# Fitting a helical minibinder to the regulator Xre

The site on the HTH-type transcriptional regulator Xre poses a problem of mixed chemistry. Its helices and neighboring strands and loops present aliphatic and aromatic side chains interspersed with acids, bases and amides. A binder must cover the greasy surface without stranding polar groups that would otherwise be satisfied by water.

Target sequence: MSTIKNRLKALRTQREITQDELVSELNSKLNDGEKTISKMTVSNWENNKHAIKPDKAQALADYFNVSVGYLLGYEDKETGRFFSTLISAGKDRGDGIISFGDKELDAFVIDYSVLDNIENIDSVEELDELSTDSLLANRLLDRLKEKMIKSNIVGKEYNLEIEKVMTWLIDFNNALSKQKAKLTKKL

Starting binder, a 65-residue design with two helices joined by a loop: GEKRRKKEKHKKALIEIYKNQIKLYAKIIENETKQGDSTEEELRDLRELMRRAEKLKEKLEKELQ

Every structure and effect described here is a prediction, and none rests on a binding measurement.

At the start, the binder's first helix runs from target N120 and D122, past L130 and W168, to Y158 and M148. Its second helix covers target L136 and L140 and forms salt bridges with E129, D133, R143 and K147. Each mutant is built on the current lead, the best design so far, and compared with it. All mutations are in the binder, and residue numbers above 65 belong to the target.

## K6→R + K9→E + L24→I

This mutant is expected to be a weaker binder than the starting design. Binder K6 only grazes target D122, and arginine finds no lasting partner. K9 rests against target N120, whereas glutamate hardly reaches it. The branched I24 keeps leucine's contact with target W168 and adds F108 and V165. Losses near the N-terminus may outweigh that extra packing, but the three effects cannot be separated. The starting design remains the current lead.

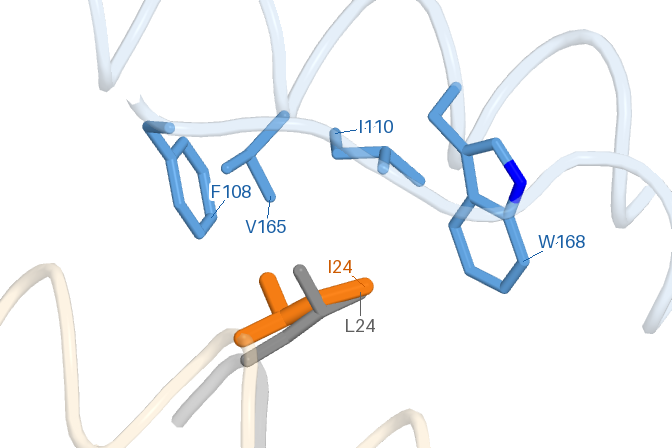
L24→I near target F108, I110, V165 and W168, with the old side chain in gray, the new one in orange and target residues in blue. The close-ups each come from a single predicted structure, whose polar contacts are dashed; the text counts only contacts that most of the models share.

## I17→N + L46→K + L49→F

A much weaker binder is expected from these mutations, and no reliable bound arrangement emerges. In the current lead, I17 lies against target N117, L130 and F172, L46 covers L140, and L49 meets D133, L136 and A137. Placing an amide, a charge and a bulky ring at these aliphatic positions plausibly disrupts packing along both helices. None of the three is kept.

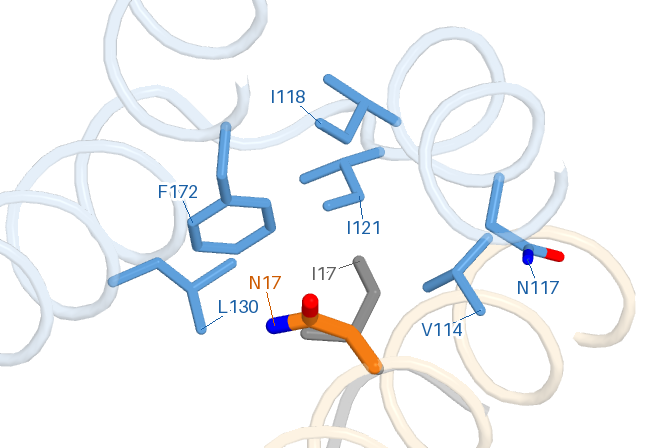
I17→N overlaid on the earlier design's pose, among target N117, I118, L130 and F172.

## L14→I + N31→L + E42→I

Here, too, the mutant is expected to bind far more weakly, and it is dropped. I14 retains target I121 and E126, while L31 keeps Y158 and adds E161. The clearest chemical loss is at binder position 42, where glutamate forms salt bridges with target R143 and K147. Isoleucine still touches both, along with L140, but cannot balance their charge. That is a likely cost, although binder K9 and I17 also lose contacts, with target N120 and N117 respectively.

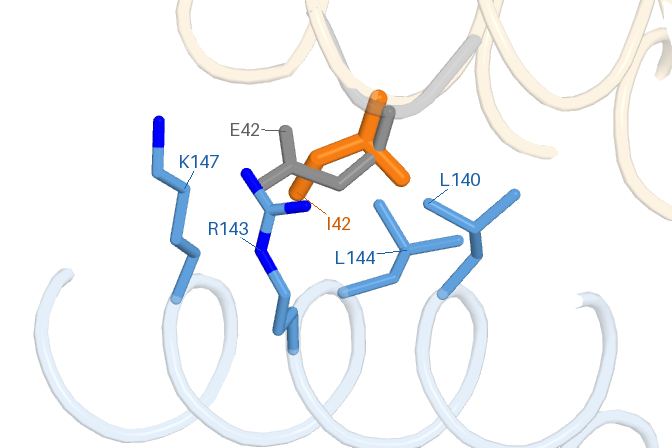
E42→I beside target L140, R143, L144 and K147, with the old binder superimposed on the new pose.

## E16→T + N31→K + T39→I

The expected result is a far weaker binder, whose position on the target cannot be assigned with confidence. Before mutation, E16 touches target N117, N31 touches Y158, and the loop residue T39 sits against L144 and K147. Threonine is less favorable in a helix, lysine adds positive charge, and isoleucine removes a hydroxyl from the loop. Without new contacts to inspect, the cause stays open. The current lead stands.

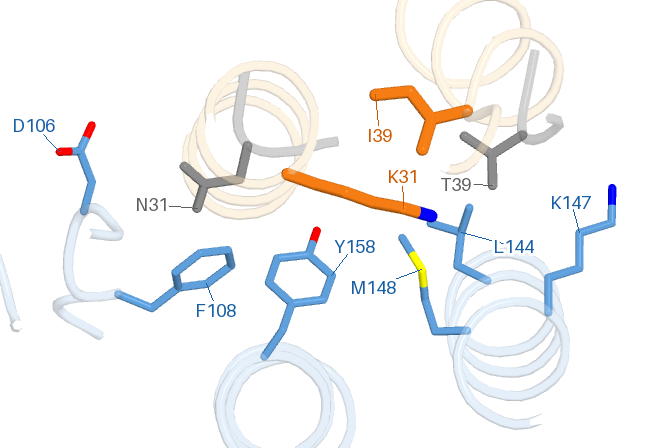
N31→K + T39→I overlaid on the earlier design's pose, near target L144, K147, M148 and Y158.

## A13→L

This mutation alone is expected to make a much weaker binder. Alanine fits against target N117, and leucine reaches I121 as well. Yet neighboring contacts suffer: binder K9 leaves N120, I17 leaves N117, and H10 loses its hydrogen bond to the backbone of D122. Gains farther along the helix evidently do not compensate. The larger side chain seems to wedge this end away from the target, and alanine stays.

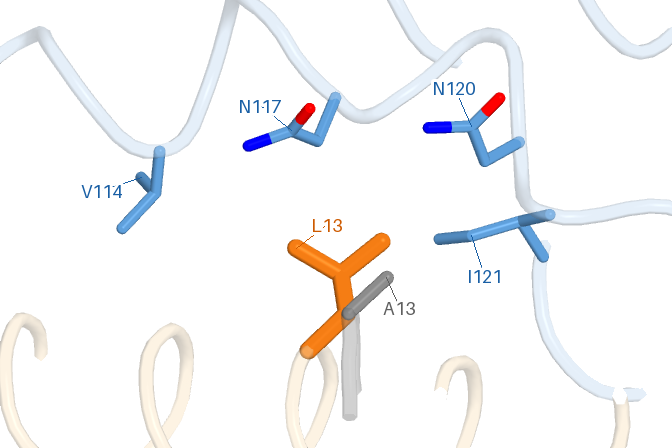
A13→L beside target V114, N117, N120 and I121.

## N20→F + Y25→T + I28→Q

The mutant is expected to be a weaker binder, and it docks differently. N20 originally touches target V114, whereas phenylalanine lies among F108, E161, I162 and V165. Y25 covers target A137, but threonine merely brushes L144. I28 packs against F108 and L141, while glutamine meets M148 and hydrogen-bonds to S151. With the whole binder displaced, these new contacts say little about the individual mutations, which are all discarded.

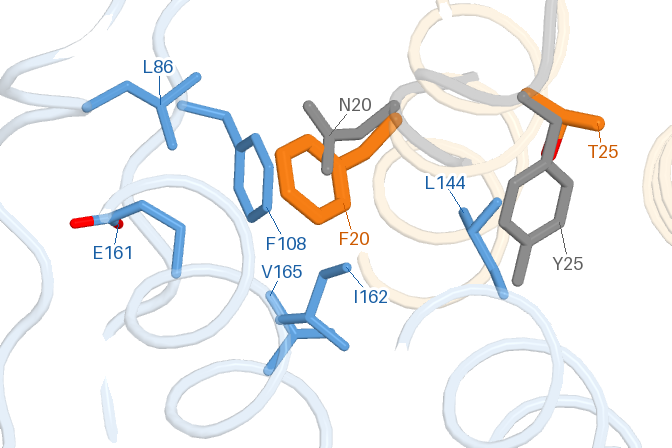
N20→F + Y25→T with target F108, L144, I162 and V165, the old binder superimposed on the new pose.

## H10→S + K27→F + E32→D

This combination is expected to give a stronger binder, and it becomes the current lead. H10 lies against target I121, D122 and E126 and hydrogen-bonds to the D122 backbone. The smaller serine keeps that bond and adds hydrogen bonds to the N120 backbone and the D122 side chain, suggesting a close polar fit.

F27 gives up lysine's salt bridge with target D106 but stays against F108. D32 trades glutamate's contacts with target L144 and Y158 for a salt bridge with K147. The pose shifts, bringing binder I17 onto I118 and moving L24 from W168 to F108 and L169. The credit belongs to the set, since no mutation is tested alone.

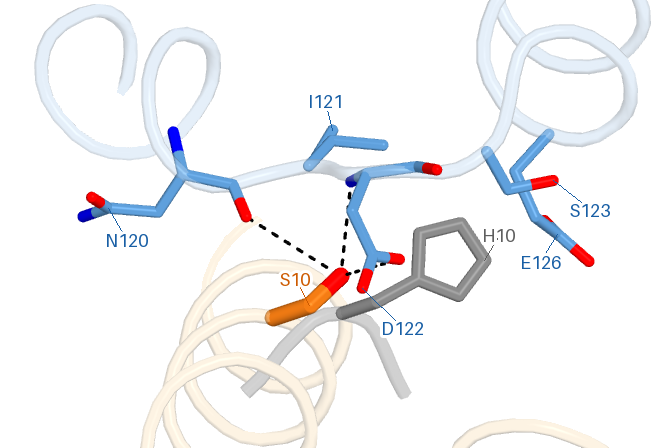
H10→S next to target N120, I121, D122 and E126.

## A13→L + Y18→F + Y25→M

Relative to the new lead, this mutant is expected to be a far weaker binder. It adopts another pose, in which position 13 moves from target N117 to V109 and W168, and position 25 from A137 to L144. Y18 hydrogen-bonds to target E126 and touches L130, but phenylalanine lacks the hydroxyl and ends up on A137 and L140. Crowding at position 13 and the missing hydrogen bond could both contribute. S10, F27 and D32 carry forward without these additions.

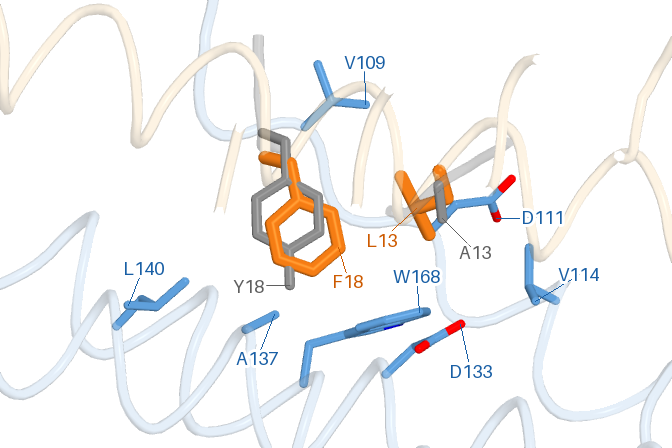
A13→L + Y18→F with target V109, A137, L140 and W168, the old binder superimposed on the new pose.

## Q21→S + F27→I + K55→R

These mutations are expected to weaken binding greatly, and the pose changes again. Q21 reaches target F172, while the shorter serine only skims L141 and L144. F27 lies on target F108, whereas isoleucine meets F100 and K103. Neither lysine nor arginine at position 55 holds a target contact. Shrinking two interface side chains may remove support that keeps the first helix in place, and the mutant is set aside.

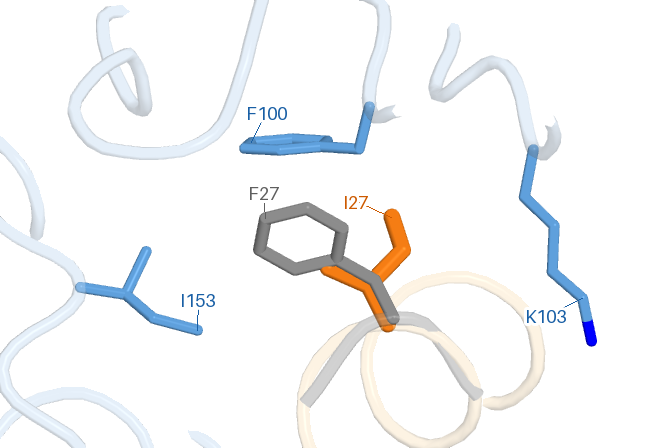
F27→I near target F100, K103 and I153, with the old binder superimposed on the new pose.

## E16→M

Methionine here is expected to give neither a stronger nor a weaker binder. Both side chains make only glancing contact with target N117, so the position probably has little to gain from added hydrophobicity. Elsewhere, binder F27 picks up target D106 and L141, while E30 approaches the similarly charged D106. The current lead keeps its glutamate.

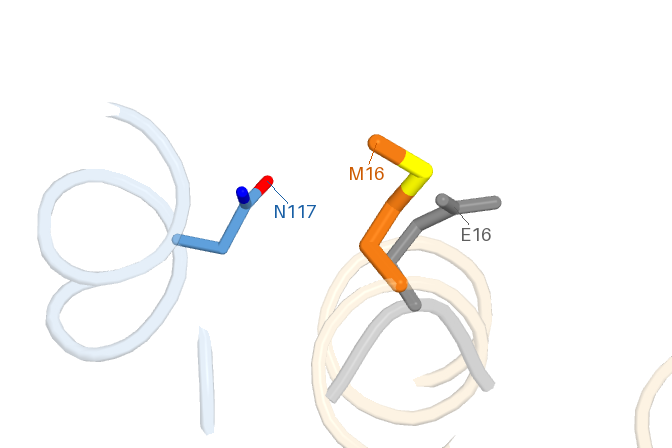
E16→M beside target N117.

## K7→H + K9→Y + Q21→Y

This mutant is expected to be a considerably weaker binder, although its local contacts look attractive. H7 hydrogen-bonds to target D122, which lysine scarcely touches, and Y9 preserves contact with N120. Y21 keeps glutamine's partner F172, adds L130, D133 and S134, and hydrogen-bonds to the L130 backbone. However, binder I17 loses target N117 and I118. The large ring one helical turn away may displace it, though the contacts do not settle the cause. The lead is unchanged.

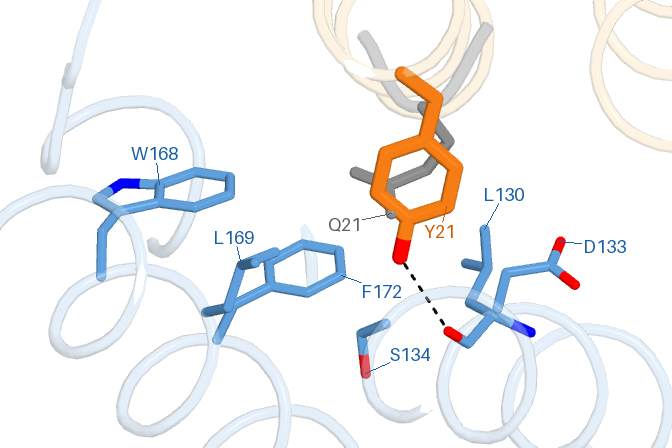
Q21→Y among target L130, D133, S134 and F172.

## A13→L

On the current lead, which now carries S10, this mutation is again expected to yield a weaker binder. Leucine once more adds target I121 to alanine's contact with N117. The pose shifts and binder F27 gains hydrophobic neighbors, but S10 loses its hydrogen bonds to the backbone and side chain of target D122. Seeing a similar loss in two backgrounds supports the idea that position 13 needs to be small, and alanine is retained.

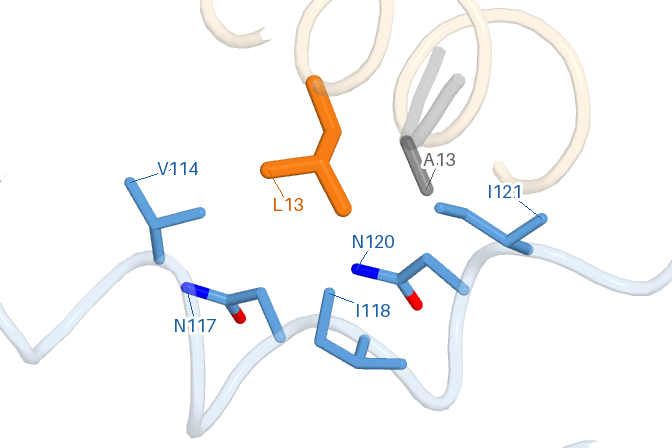
A13→L beside target N117, I118, N120 and I121.

## Y18→F

Removing just this hydroxyl is expected to produce a far weaker binder. The ring leaves target E126 and L130 for A137 and L140 in a different pose, as it does in the earlier triple mutant. This mutation alone is therefore enough to relocate the binder in the model. Tyrosine's ability to hydrogen-bond to E126 probably helps set the register of the helix, and Y18 stays.

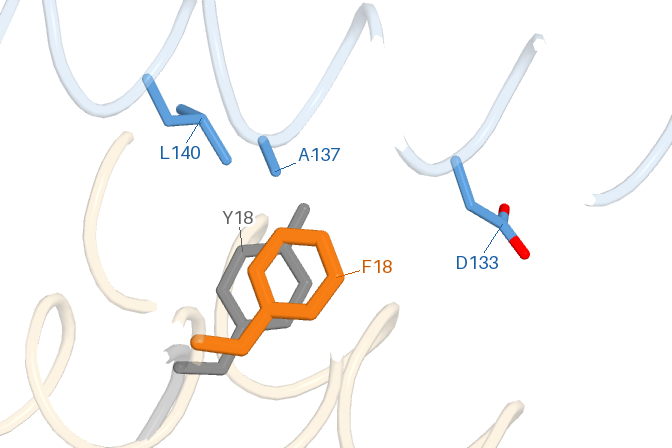
Y18→F near target D133, A137 and L140, with the old binder superimposed on the new pose.

## N20→H

With histidine at position 20, the mutant is expected to be a stronger binder and takes over as the current lead. Asparagine touches target F108, V114 and W168. Histidine keeps the latter two, packs against V109 and D111, and hydrogen-bonds to the backbone of both. Imidazole seems well suited to a spot where exposed loop backbone adjoins nonpolar side chains, since it can both pack and hydrogen-bond.

Nearby, binder Q21 gains target W168, L24 exchanges F108 and L169 for V109, and F27 leaves F108. D32 also gains a hydrogen bond to target Y158.

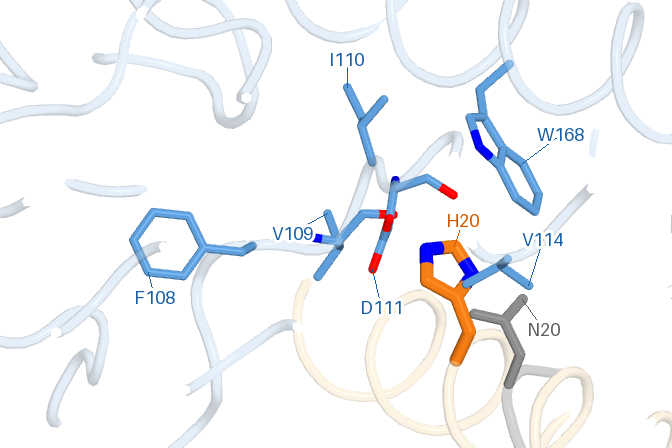
N20→H among target V109, D111, V114 and W168.

## L14→Q + E41→Y + D45→T

This mutant is expected to bind about as well as the current lead, which it does not replace. Q14 keeps target I121 and E126 but loses leucine's contact with L130. Y41 exchanges a salt bridge with target R143 for packing against R143 and L140. T45 adds L136 to aspartate's contact with L140. The hydrogen bond from binder Y18 to target E126, absent in the current lead, reappears. These positions may be tolerant, or gains and losses may cancel.

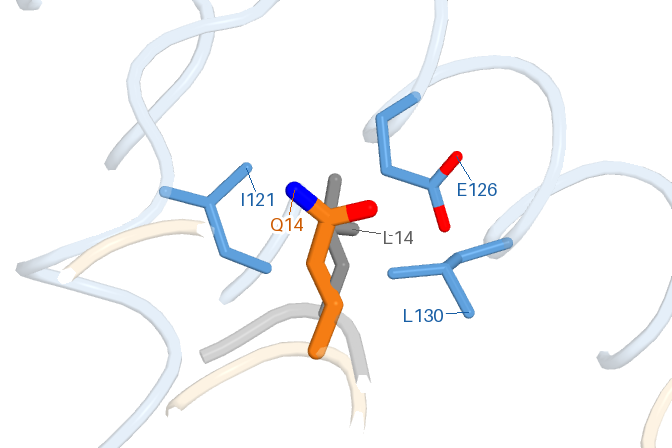
L14→Q beside target I121, E126 and L130.

## The resulting design

The best design carries H10→S + N20→H + K27→F + E32→D. It is expected to be a much stronger binder than the start, and its interface is modelled with confidence.

Final sequence: GEKRRKKEKSKKALIEIYKHQIKLYAFIIENDTKQGDSTEEELRDLRELMRRAEKLKEKLEKELQ

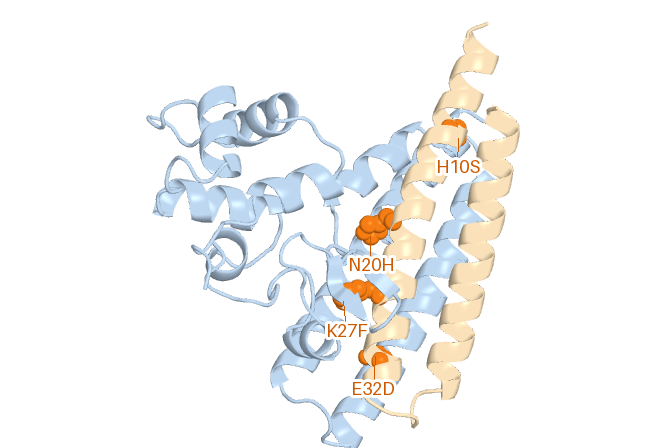
The whole final complex, with the target in pale blue, the binder in pale orange and side chains that differ from the start as orange spheres.

## What this target wants

The predictions favor a first helix held by precise polar contacts. Binder position 10 suits a small hydrogen-bonding side chain beside target D122, and position 13 suits alanine against N117. Position 20 favors histidine, which engages the backbone of V109 and D111. Tyrosine is preferred to phenylalanine at position 18, even though its bond to E126 is not present in every model.

Hydrophobic packing accompanies these contacts, with support drawn from the modelled interface and combined mutants. Binder I17 covers target I118, L130 and F172, L24 meets V109 and V165, and I28 meets L141. F27 ends up in a largely nonpolar pocket that includes F82, I87, I98, F100 and L105. On the second helix, L46 and L49 cover the surface around target L140 and A137. Complementary polar groups complete the fit, with binder D32 bonded to Y158, E42 paired with R143 and K147, and R52 with E129 and D133.

The predictions argue most directly against leucine at position 13 and loss of the hydroxyl at position 18. They also suggest caution about polar replacements in the hydrophobic stripe, a bulky ring at position 21 and removal of the charge at position 42. An added contact appears most useful when the neighboring ones that hold the helix in place survive it.